# Substitutions in a helical minibinder against SPRY domain-containing SOCS box protein 3

The target, SPRY domain-containing SOCS box protein 3, is a substrate-recognition subunit of a ubiquitin ligase. The site considered here consists mostly of loops, and the binder is a 70-residue miniprotein that meets it with two helices.

Target sequence: MFSVRFCGKSRRSRCKKMAAQKHPLQYGSEDHWTWNKYDKSHEVKLYGMRNMTAHFHPNWSNGTAGVRGTRILNYGSYYWEIKISQRIFGTSMMFGIGTKRTRLHVDAFVNMLGEDDQSWGLSHKGLLWHNGKWRQYTKPFRENEATTIGLLFDWKSGTLTYLKDGLNLGVAFTGINKVEEDLYPVICSTAAKTEMTLGVTRRAFVDLQDRCREVIVHQIQDENEVDNLPLPNKIKCYIKEALP

Starting binder sequence: QELERARRHFQAQQRQEKAQLLRQFLQQNGGNPSEAERREFLQQLEQENQADLQNFMRLEQQDLERRRAQ

In silico complex, binder last:
């Protein structure tokens, strides 16, 4: 049987590069998105550099609160990590993806991601949820220490895969590329004072829209200039999400 | 102590969550899980709640100690 070696050894100048060996999409590039300050429950407070830290239910919790990321996941491969604080409690802390129609606030303790067909999520109890159905996928996160959850989404195959502290847990969901709506990273929590911080972000097969947005944002001074662009409204909103 | 007030609040939240989770469990299983299935669900939930409470109180104690050291 033939083995296919990574380019690292056969490319001697690249044998010294070890930065991507523990992250999926090592042939890709660093990504740059954050939690969307305009697209969250009122019980989520964003802070830290570039709104990378989400703090849920600053007082006591009466329900489920979530936030959507700024990254559109369609037509590319994306990997991101979420660092979860030691406060791992309660009914549901979830990590996944969803459409713009995903609920981000419910006045009840629910598994909000995947309760309907608008989102897909993994809970801290190790359950996968989509379309009101669940299955056991991994062991519950009942450890006292902070945990890093990695999410690997590939549009071409339509799959979402989770990693826990660097360990690949296998394909969790398939068929996600059959959705005609834009897809975004989403996180949520029922537990008071929990924190989730966006860590490593990587991408491959860069979405043309994202590349174009990058160029546009570098040339534009304010939101009024975006409104004057000859672009669909959906694209204008997408561009505004990347402005400071 | 403030720790005891925090404990009572956390336990009150756990009771609310338990009631909601039990209703969801019954709905997902067509409304009629066996007696053994119900008992196992409640047993597992109680174990998780005890572990959560212990962890919560430990973290609250650590927070209090950190504040007093400043």
């Amino acid at each position: 049987m033939f083995s296919v070696r990574f380019c690292g050894k056969s490319r001697r100048s690249r044998c010294k590069k070890m930065a991507a060996q523990k992250h999926p999409l090592q042939y890709g590039s660093e990504d740059h998105w954050t939690w969307n300050k305009y697209d969250k429950s009122h019980e989520v407070k964003l802070y830290g550099m570039r709104n990378m830290t989400a703090h849920f239910h600053p007082n006591w919790s009466n329900g489920t609160a979530g936030v959507r990321g700024t990254r559109i996941l369609n037509y590319g491969s994306y990997y991101w990590e979420i660092k979860i604080s030691q406060r791992i409690f309660g009914t549901s802390m979830m990590f996944g993806i969803g459409t713009k129609r995903t609920r981000l606030h419910v006045d009840a303790f629910v598994n909000m991601l995947g309760e309907d067909d608008q989102s897909w999520g993994l809970s801290h109890k190790g359950l996968l949820w989509h379309n009101g159905k669940w299955r056991q996928y991994t062991k519950p996160f009942r450890e006292n220490e902070a945990t890093t959850i990695g999410l690997l989404f590939d549009w071409k195959s339509g799959t979402l895969t989770y990693l826990k502290d660097g360990l690949n847990l296998g394909v969790a969901f398939t068929g996600i590329n059959k959705v005609e709506e834009d897809l975004y990273p989403v996180i949520c929590s029922t537990a008071a004072k929990t924190e989730m911080t966006l860590g490593v972000t990587r991408r491959a097969f860069v979405d043309l829209q994202d590349r174009c947005r990058e160029v546009i944002v570098h040339q534009i001074q304010d939101e009024n200039e975006v409104d004057n662009l000859p672009l669909p409204n959906k694209i204008k909103c997408y561009i505004k999400e990347a402005l400071p | 102590q403030e720790l005891e007030r925090a404990r009572r609040h956390f336990q009150a939240q756990q009771r609310q969550e338990k009631a909601q989770l039990l209703r969801q469990f019954l709905q997902q299983n067509g409304g009629n899980p066996s007696e053994a299935e119900r008992r196992e669900f409640l047993q597992q939930l109680e174990q998780e709640n005890q572990a959560d409470l212990q962890n919560f109180m430990r973290l609250e104690q650590q927070d209090l100690e950190r504040r007093r050291a400043q």

The site combines three aromatic target residues, W60, F89 and F109, with exposed loop backbone and the charged side chains of R87, K125, E143 and K193. All structures and binding outcomes described here are computed predictions, untested by experiment. Each step modifies the incumbent, meaning the best design so far.

## Step 1: H9Q/A51K

In the first helix, binder H9 rests against target W60 and hydrogen bonds to it, while A51 in the second helix has no stable partner. The H9Q/A51K pair is predicted to be beneficial and is carried forward. Glutamine preserves both interactions with W60, and K51 forms a salt bridge with target E143. The added charge pair is a plausible source of the gain, although neither substitution is tested alone.

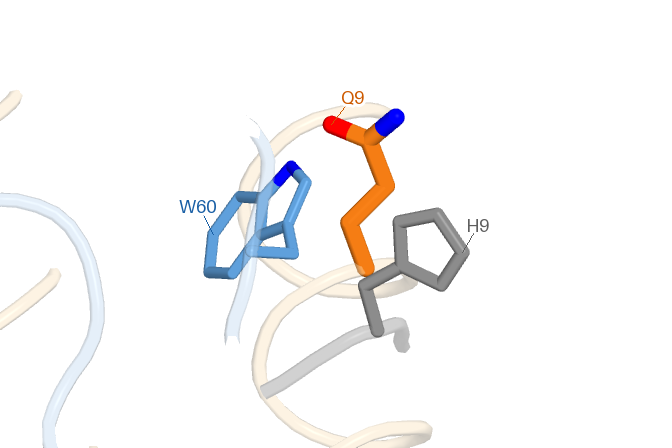
H9Q beside target W60, with the old side chain in gray, the new one in orange and the target residue in blue. Dashes in these pictures mark polar contacts in a single prediction; the description keeps to bonds found in a majority of the models.

## Step 2: F10Y/E17H/R58L

Binder F10 lies against target W60 and F89, E17 hydrogen bonds to target T91 and touches F109, and R58 contacts target N144. Predicted affinity is far lower with F10Y/E17H/R58L, so the incumbent stands. No reliable binding mode emerges. Tyrosine may force a hydroxyl into an aromatic contact, or histidine may fail to replace a carboxylate that engages both the backbone and side chain of T91.

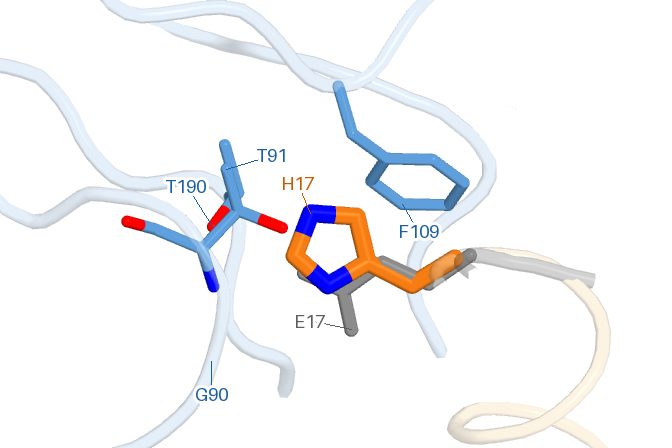
E17H overlaid on the incumbent's pose, near target G90, T91, F109 and T190.

## Step 3: F10M/Q13E

This step alters binder F10, the partner of target W60 and F89, and binder Q13, which hydrogen bonds to the backbone of target S61. F10M/Q13E is predicted to weaken binding greatly and is discarded. The variant cannot be placed with confidence. As in the previous step, F10 is replaced, which hints that the target's aromatic pair prefers a plain phenyl ring.

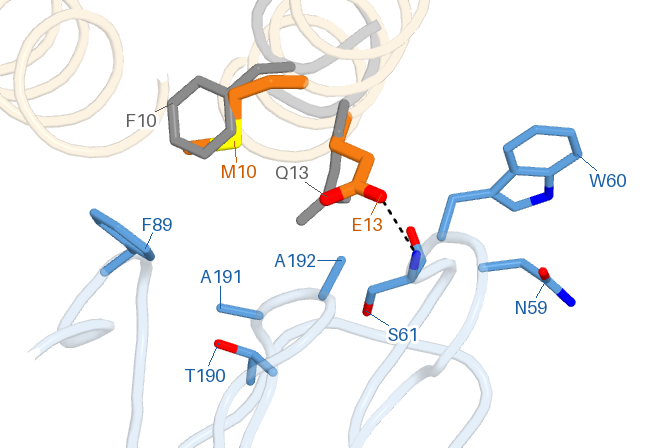
Q13E and F10M with target residues including W60, S61, F89 and A192.

## Step 4: Q13E/Q16R/L59A

Binder Q13 bonds to target S61, Q16 leans on target F109, and L59 in the second helix contacts target Q86 and R87. Q13E/Q16R/L59A is predicted to strengthen binding and joins Q9 and K51 in the incumbent.

E13 now hydrogen bonds to the backbones of target S61 and A192, while R16 bonds to the S61 backbone and to target N62. A59 still touches R87. Elsewhere, binder Q62 gains a hydrogen bond to target Q86, and binder Q9 loses its bond to target W60. The richer polar network probably contributes, though the three effects cannot be separated. Since E13 is accommodated here, F10M becomes the likelier cause of the loss in step 3.

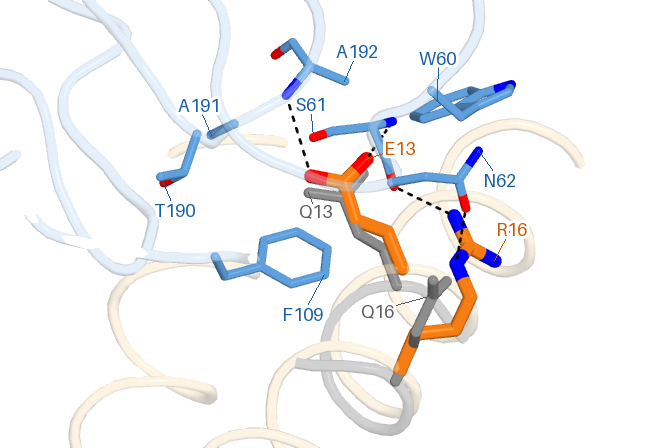
Q13E and Q16R with target residues including S61, N62, F109 and A192.

## Step 5: R16Y/D52N

Binder R16 bonds to target S61 and N62, while binder D52 sits against target F89 and hydrogen bonds to the G90 backbone. R16Y/D52N is predicted to be strongly deleterious and is not kept. With no dependable model of the complex, the cause is uncertain. Tyrosine lacks arginine's flexible array of donors, and asparagine is generally a weaker acceptor than aspartate.

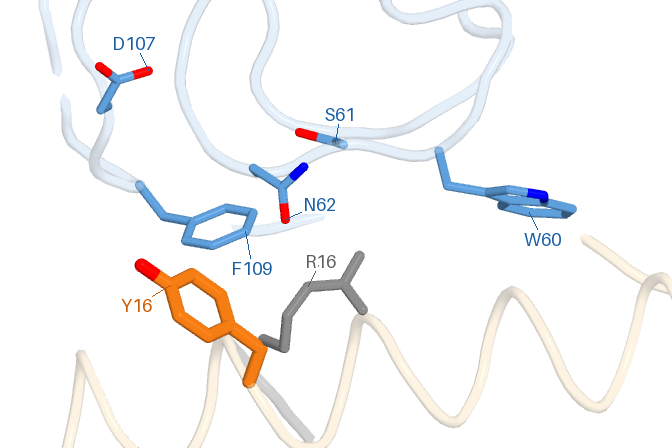
R16Y overlaid on the incumbent's pose, near target S61, N62, D107 and F109.

## Step 6: F56W/D63K

In the second helix, binder F56 contacts target W60 and F89, and D63 forms a salt bridge with target R87. With F56W/D63K, predicted affinity is much lower, leaving the incumbent in place. The bound arrangement is unresolved. The larger indole may crowd the aromatic contact, and lysine would bring a positive charge next to R87.

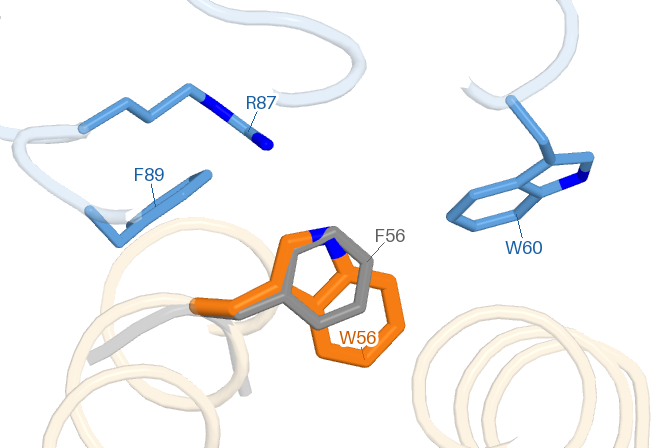
F56W overlaid on the incumbent's pose, near target W60, R87 and F89.

## Step 7: E13Y/E48Q/R58Y

Binder E13 bonds to the target backbone at S61 and A192, E48 pairs with target K125, and R58 hydrogen bonds to target N144. E13Y/E48Q/R58Y is predicted to weaken binding sharply and is dropped.

Y13 lies against target W60, S61 and F109 without the backbone bonds, Q48 has no lasting contact, and Y58 touches N144 without bonding to it. The bond from binder Q62 to target Q86 also disappears. Added aromatic surface apparently does not compensate for the lost polar interactions.

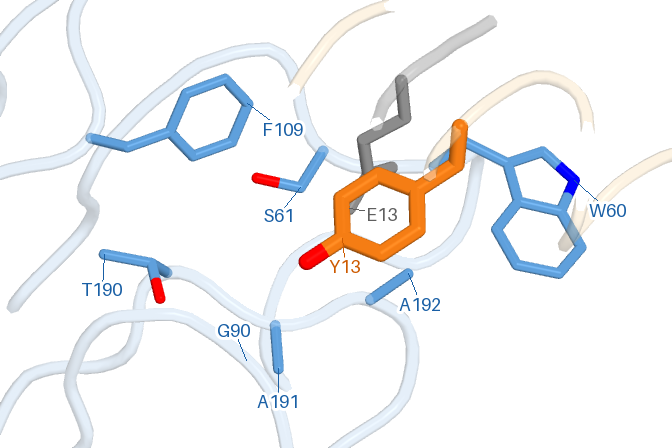
E13Y with target residues including W60, S61, F109 and A192.

## Step 8: F56W/Q62H

Here the substitution of binder F56, which contacts target W60 and F89, accompanies one at binder Q62, which hydrogen bonds to target Q86. F56W/Q62H is predicted to be highly deleterious, and the incumbent is retained. The prediction does not settle on a trustworthy pose. Because D63 is intact this time, suspicion falls on the bulk of tryptophan, although Q62H could also contribute.

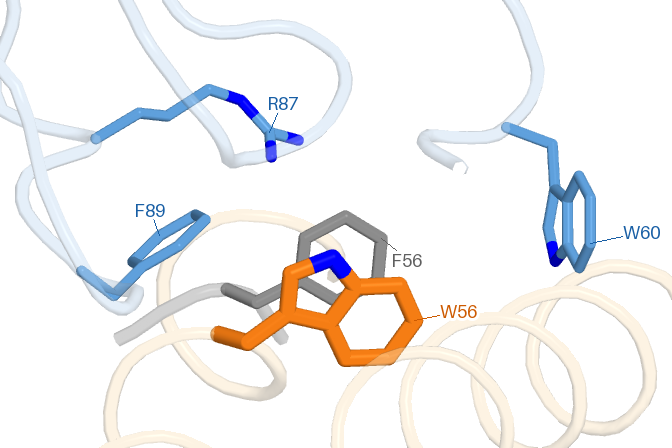
F56W beside target W60, R87 and F89.

## Step 9: Q20H/N55V/D63E

Binder Q20 touches target A108 and F109 and bonds to the F109 backbone. Binder N55 bonds to the backbones of target Q86 and I88, and D63 pairs with target R87. Q20H/N55V/D63E is predicted to be roughly neutral, and the incumbent is unchanged.

H20 still touches F109 and V55 keeps contact with target F89 and E143, but both positions lose their hydrogen bonds, and E63 only grazes R87. The contacts do not explain why these losses cost so little.

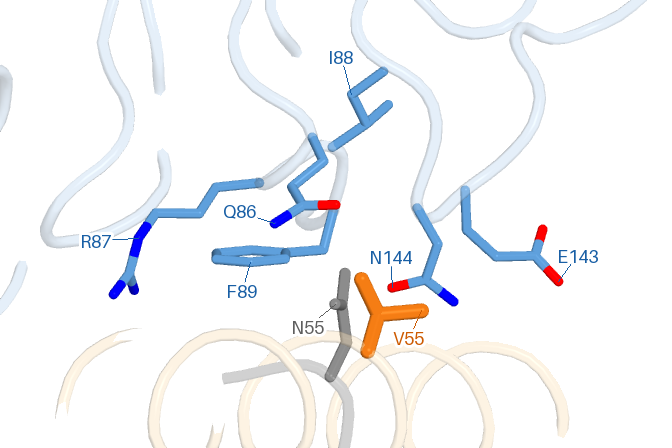
N55V with target residues including Q86, I88, F89 and E143.

## Step 10: Q20S/R58K

Binder Q20 and R58 hydrogen bond to the target's F109 backbone and N144, respectively. Predicted affinity is higher with Q20S/R58K, which becomes the incumbent.

S20 retains the backbone bond with a shorter side chain, while K58 touches N144 without a hydrogen bond. Binder E13 and R16 now also contact F109, and binder Q24 bonds to its backbone, although binder Q62 loses its bond to target Q86. Serine may let the first helix settle more closely around F109, but its effect is not isolated from that of R58K.

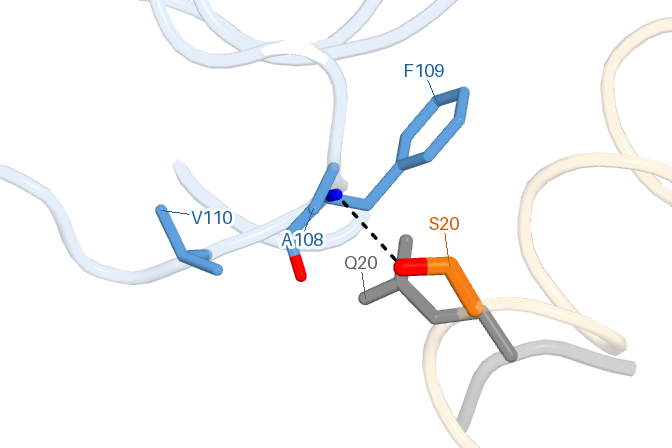
Q20S beside target A108, F109 and V110.

## Step 11: Q24K/E60K

Binder Q24 bonds to the backbone of target F109, and binder E60 forms salt bridges with target R87 and K193. A large drop in affinity is predicted for Q24K/E60K, which is set aside. Its contacts cannot be assigned reliably. Reversing a charge beside two basic residues is a likely penalty, and disturbing the Q24 bond may add to it.

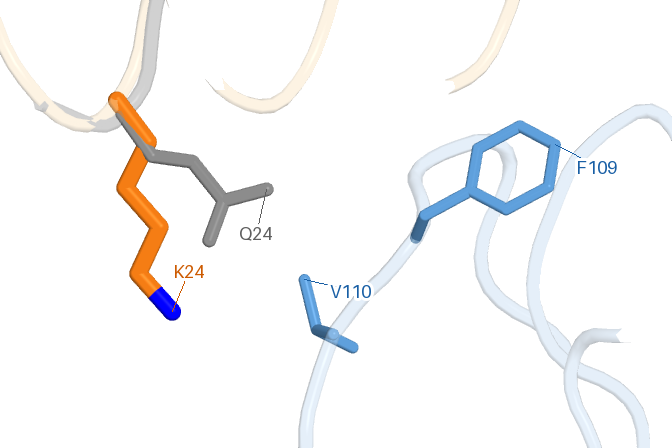
Q24K overlaid on the incumbent's pose, near target F109 and V110.

## Step 12: E13Q/S20T/P33A

Binder E13 bonds to target S61 and A192, S20 bonds to target F109, and P33 lies in a binder loop with no persistent target contact. E13Q/S20T/P33A is predicted to be strongly deleterious and is not adopted.

Q13 keeps the S61 bond but loses A192, T20 touches F109 without bonding, and A33 remains unengaged. Binder F10 also separates from target W60, while binder E17 and Q24 lose their backbone bonds to target T91 and F109. These scattered losses suggest that even conservative substitutions can unseat the first helix.

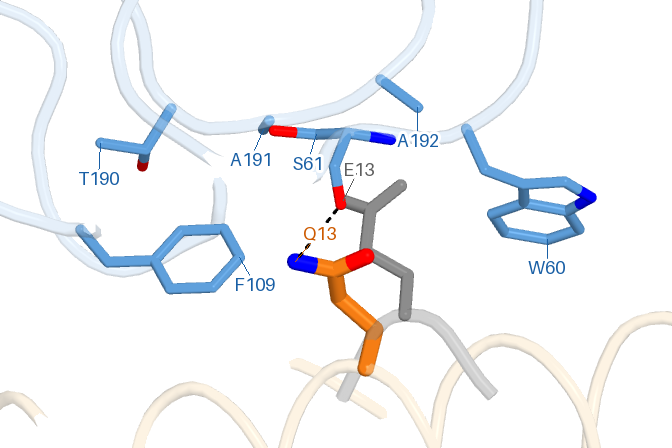
E13Q with target residues including S61, F109 and A192.

## Step 13: A6W/Q9R

Early in the first helix, binder A6 just brushes target W60 and Q9 rests against it. A6W/Q9R is predicted to weaken binding, so the incumbent remains.

W6 reaches target N59 and K193, while R9 makes only marginal contact with N59 and W60. Binder F56 and E60 gain packing against K193, but binder F10 and F56 both lose W60, and K58 leaves target N144. The larger side chains seem to gain peripheral contact at the expense of the aromatic cluster.

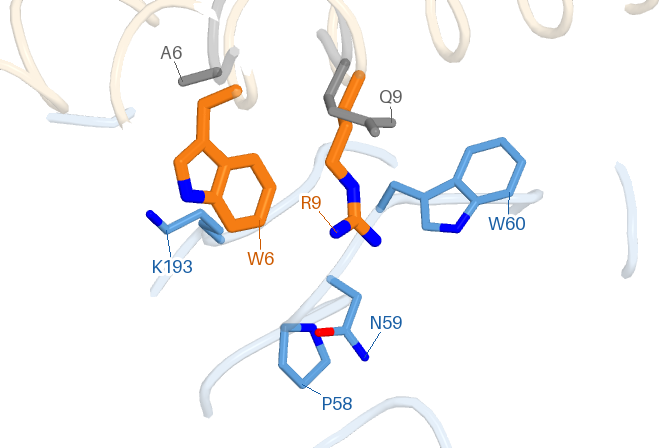
A6W and Q9R beside target P58, N59, W60 and K193.

## Step 14: Q24F/E48K

Binder Q24 bonds to the backbone of target F109, and binder E48 pairs with target K125. For Q24F/E48K, predicted affinity is far lower, and neither substitution is kept. No credible complex is obtained. Phenylalanine cannot supply the side-chain hydrogen bond and lysine would be expected to repel K125, so either could be responsible.

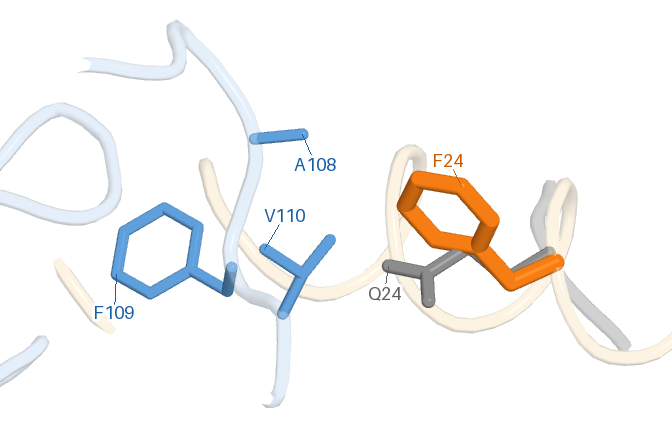
Q24F overlaid on the incumbent's pose, near target A108, F109 and V110.

## Step 15: F10M/Q24W

Binder F10 contacts target W60 and F89, while Q24, further along the same helix, bonds to target F109. F10M/Q24W is predicted to weaken binding severely, and the incumbent holds. The binder's placement is too uncertain to read contacts from. Every replacement tried at either position accompanies a large loss, which suggests that both residues matter, though neither is varied alone.

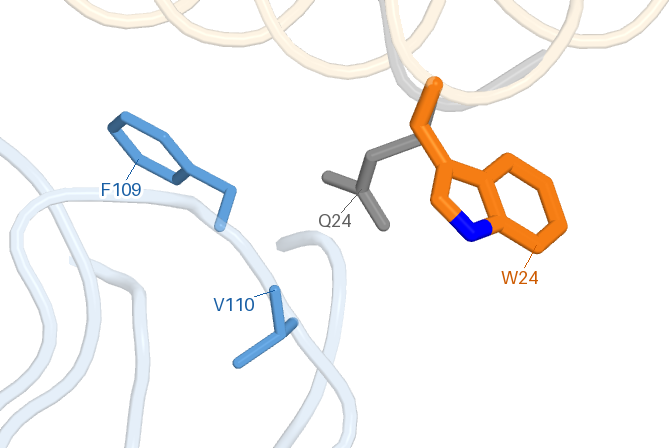
Q24W overlaid on the incumbent's pose, near target F109 and V110.

## The H9Q/Q13E/Q16R/Q20S/A51K/R58K/L59A design

The best design combines the substitutions from steps 1, 4 and 10. It is predicted to bind far better than the starting design, and its interface is modelled with confidence.

Final binder sequence: QELERARRQFQAEQRREKASLLRQFLQQNGGNPSEAERREFLQQLEQENQKDLQNFMKAEQQDLERRRAQ

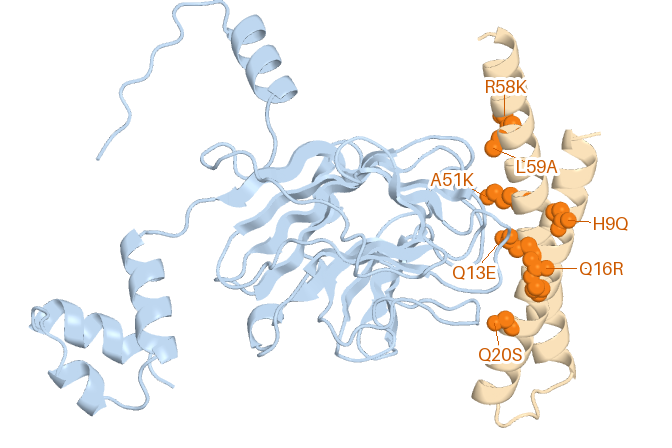
The whole final complex, with the target in pale blue, the binder in pale orange and side chains that differ from the start as orange spheres.

The predictions favor a binder with phenylalanines at positions 10 and 56 against target W60 and F89, flanked by polar side chains that engage loop backbone. In the first helix, this means glutamate at 13 for target S61 and A192, arginine at 16 for S61 and N62, glutamate at 17 for T91, and a small serine at 20 with glutamine at 24 for F109. In the second helix, they favor aspartate at 52 for target G90, glutamate at 48 for K125, glutamate at 60 for R87 and K193, and possibly lysine at 51, although its salt bridge is absent from the final model. Binder positions 55, 58 and 59 appear more tolerant, as does an exchange of acids at 63.

Because the substitutions all come in groups, these preferences remain inferences. Within that limit, the predictions argue against replacing either phenylalanine, placing lysine opposite the target's basic residues, adding bulk beside target W60, or trading the hydrogen-bonding side chains at binder positions 13, 16, 17 and 24 for aromatic rings.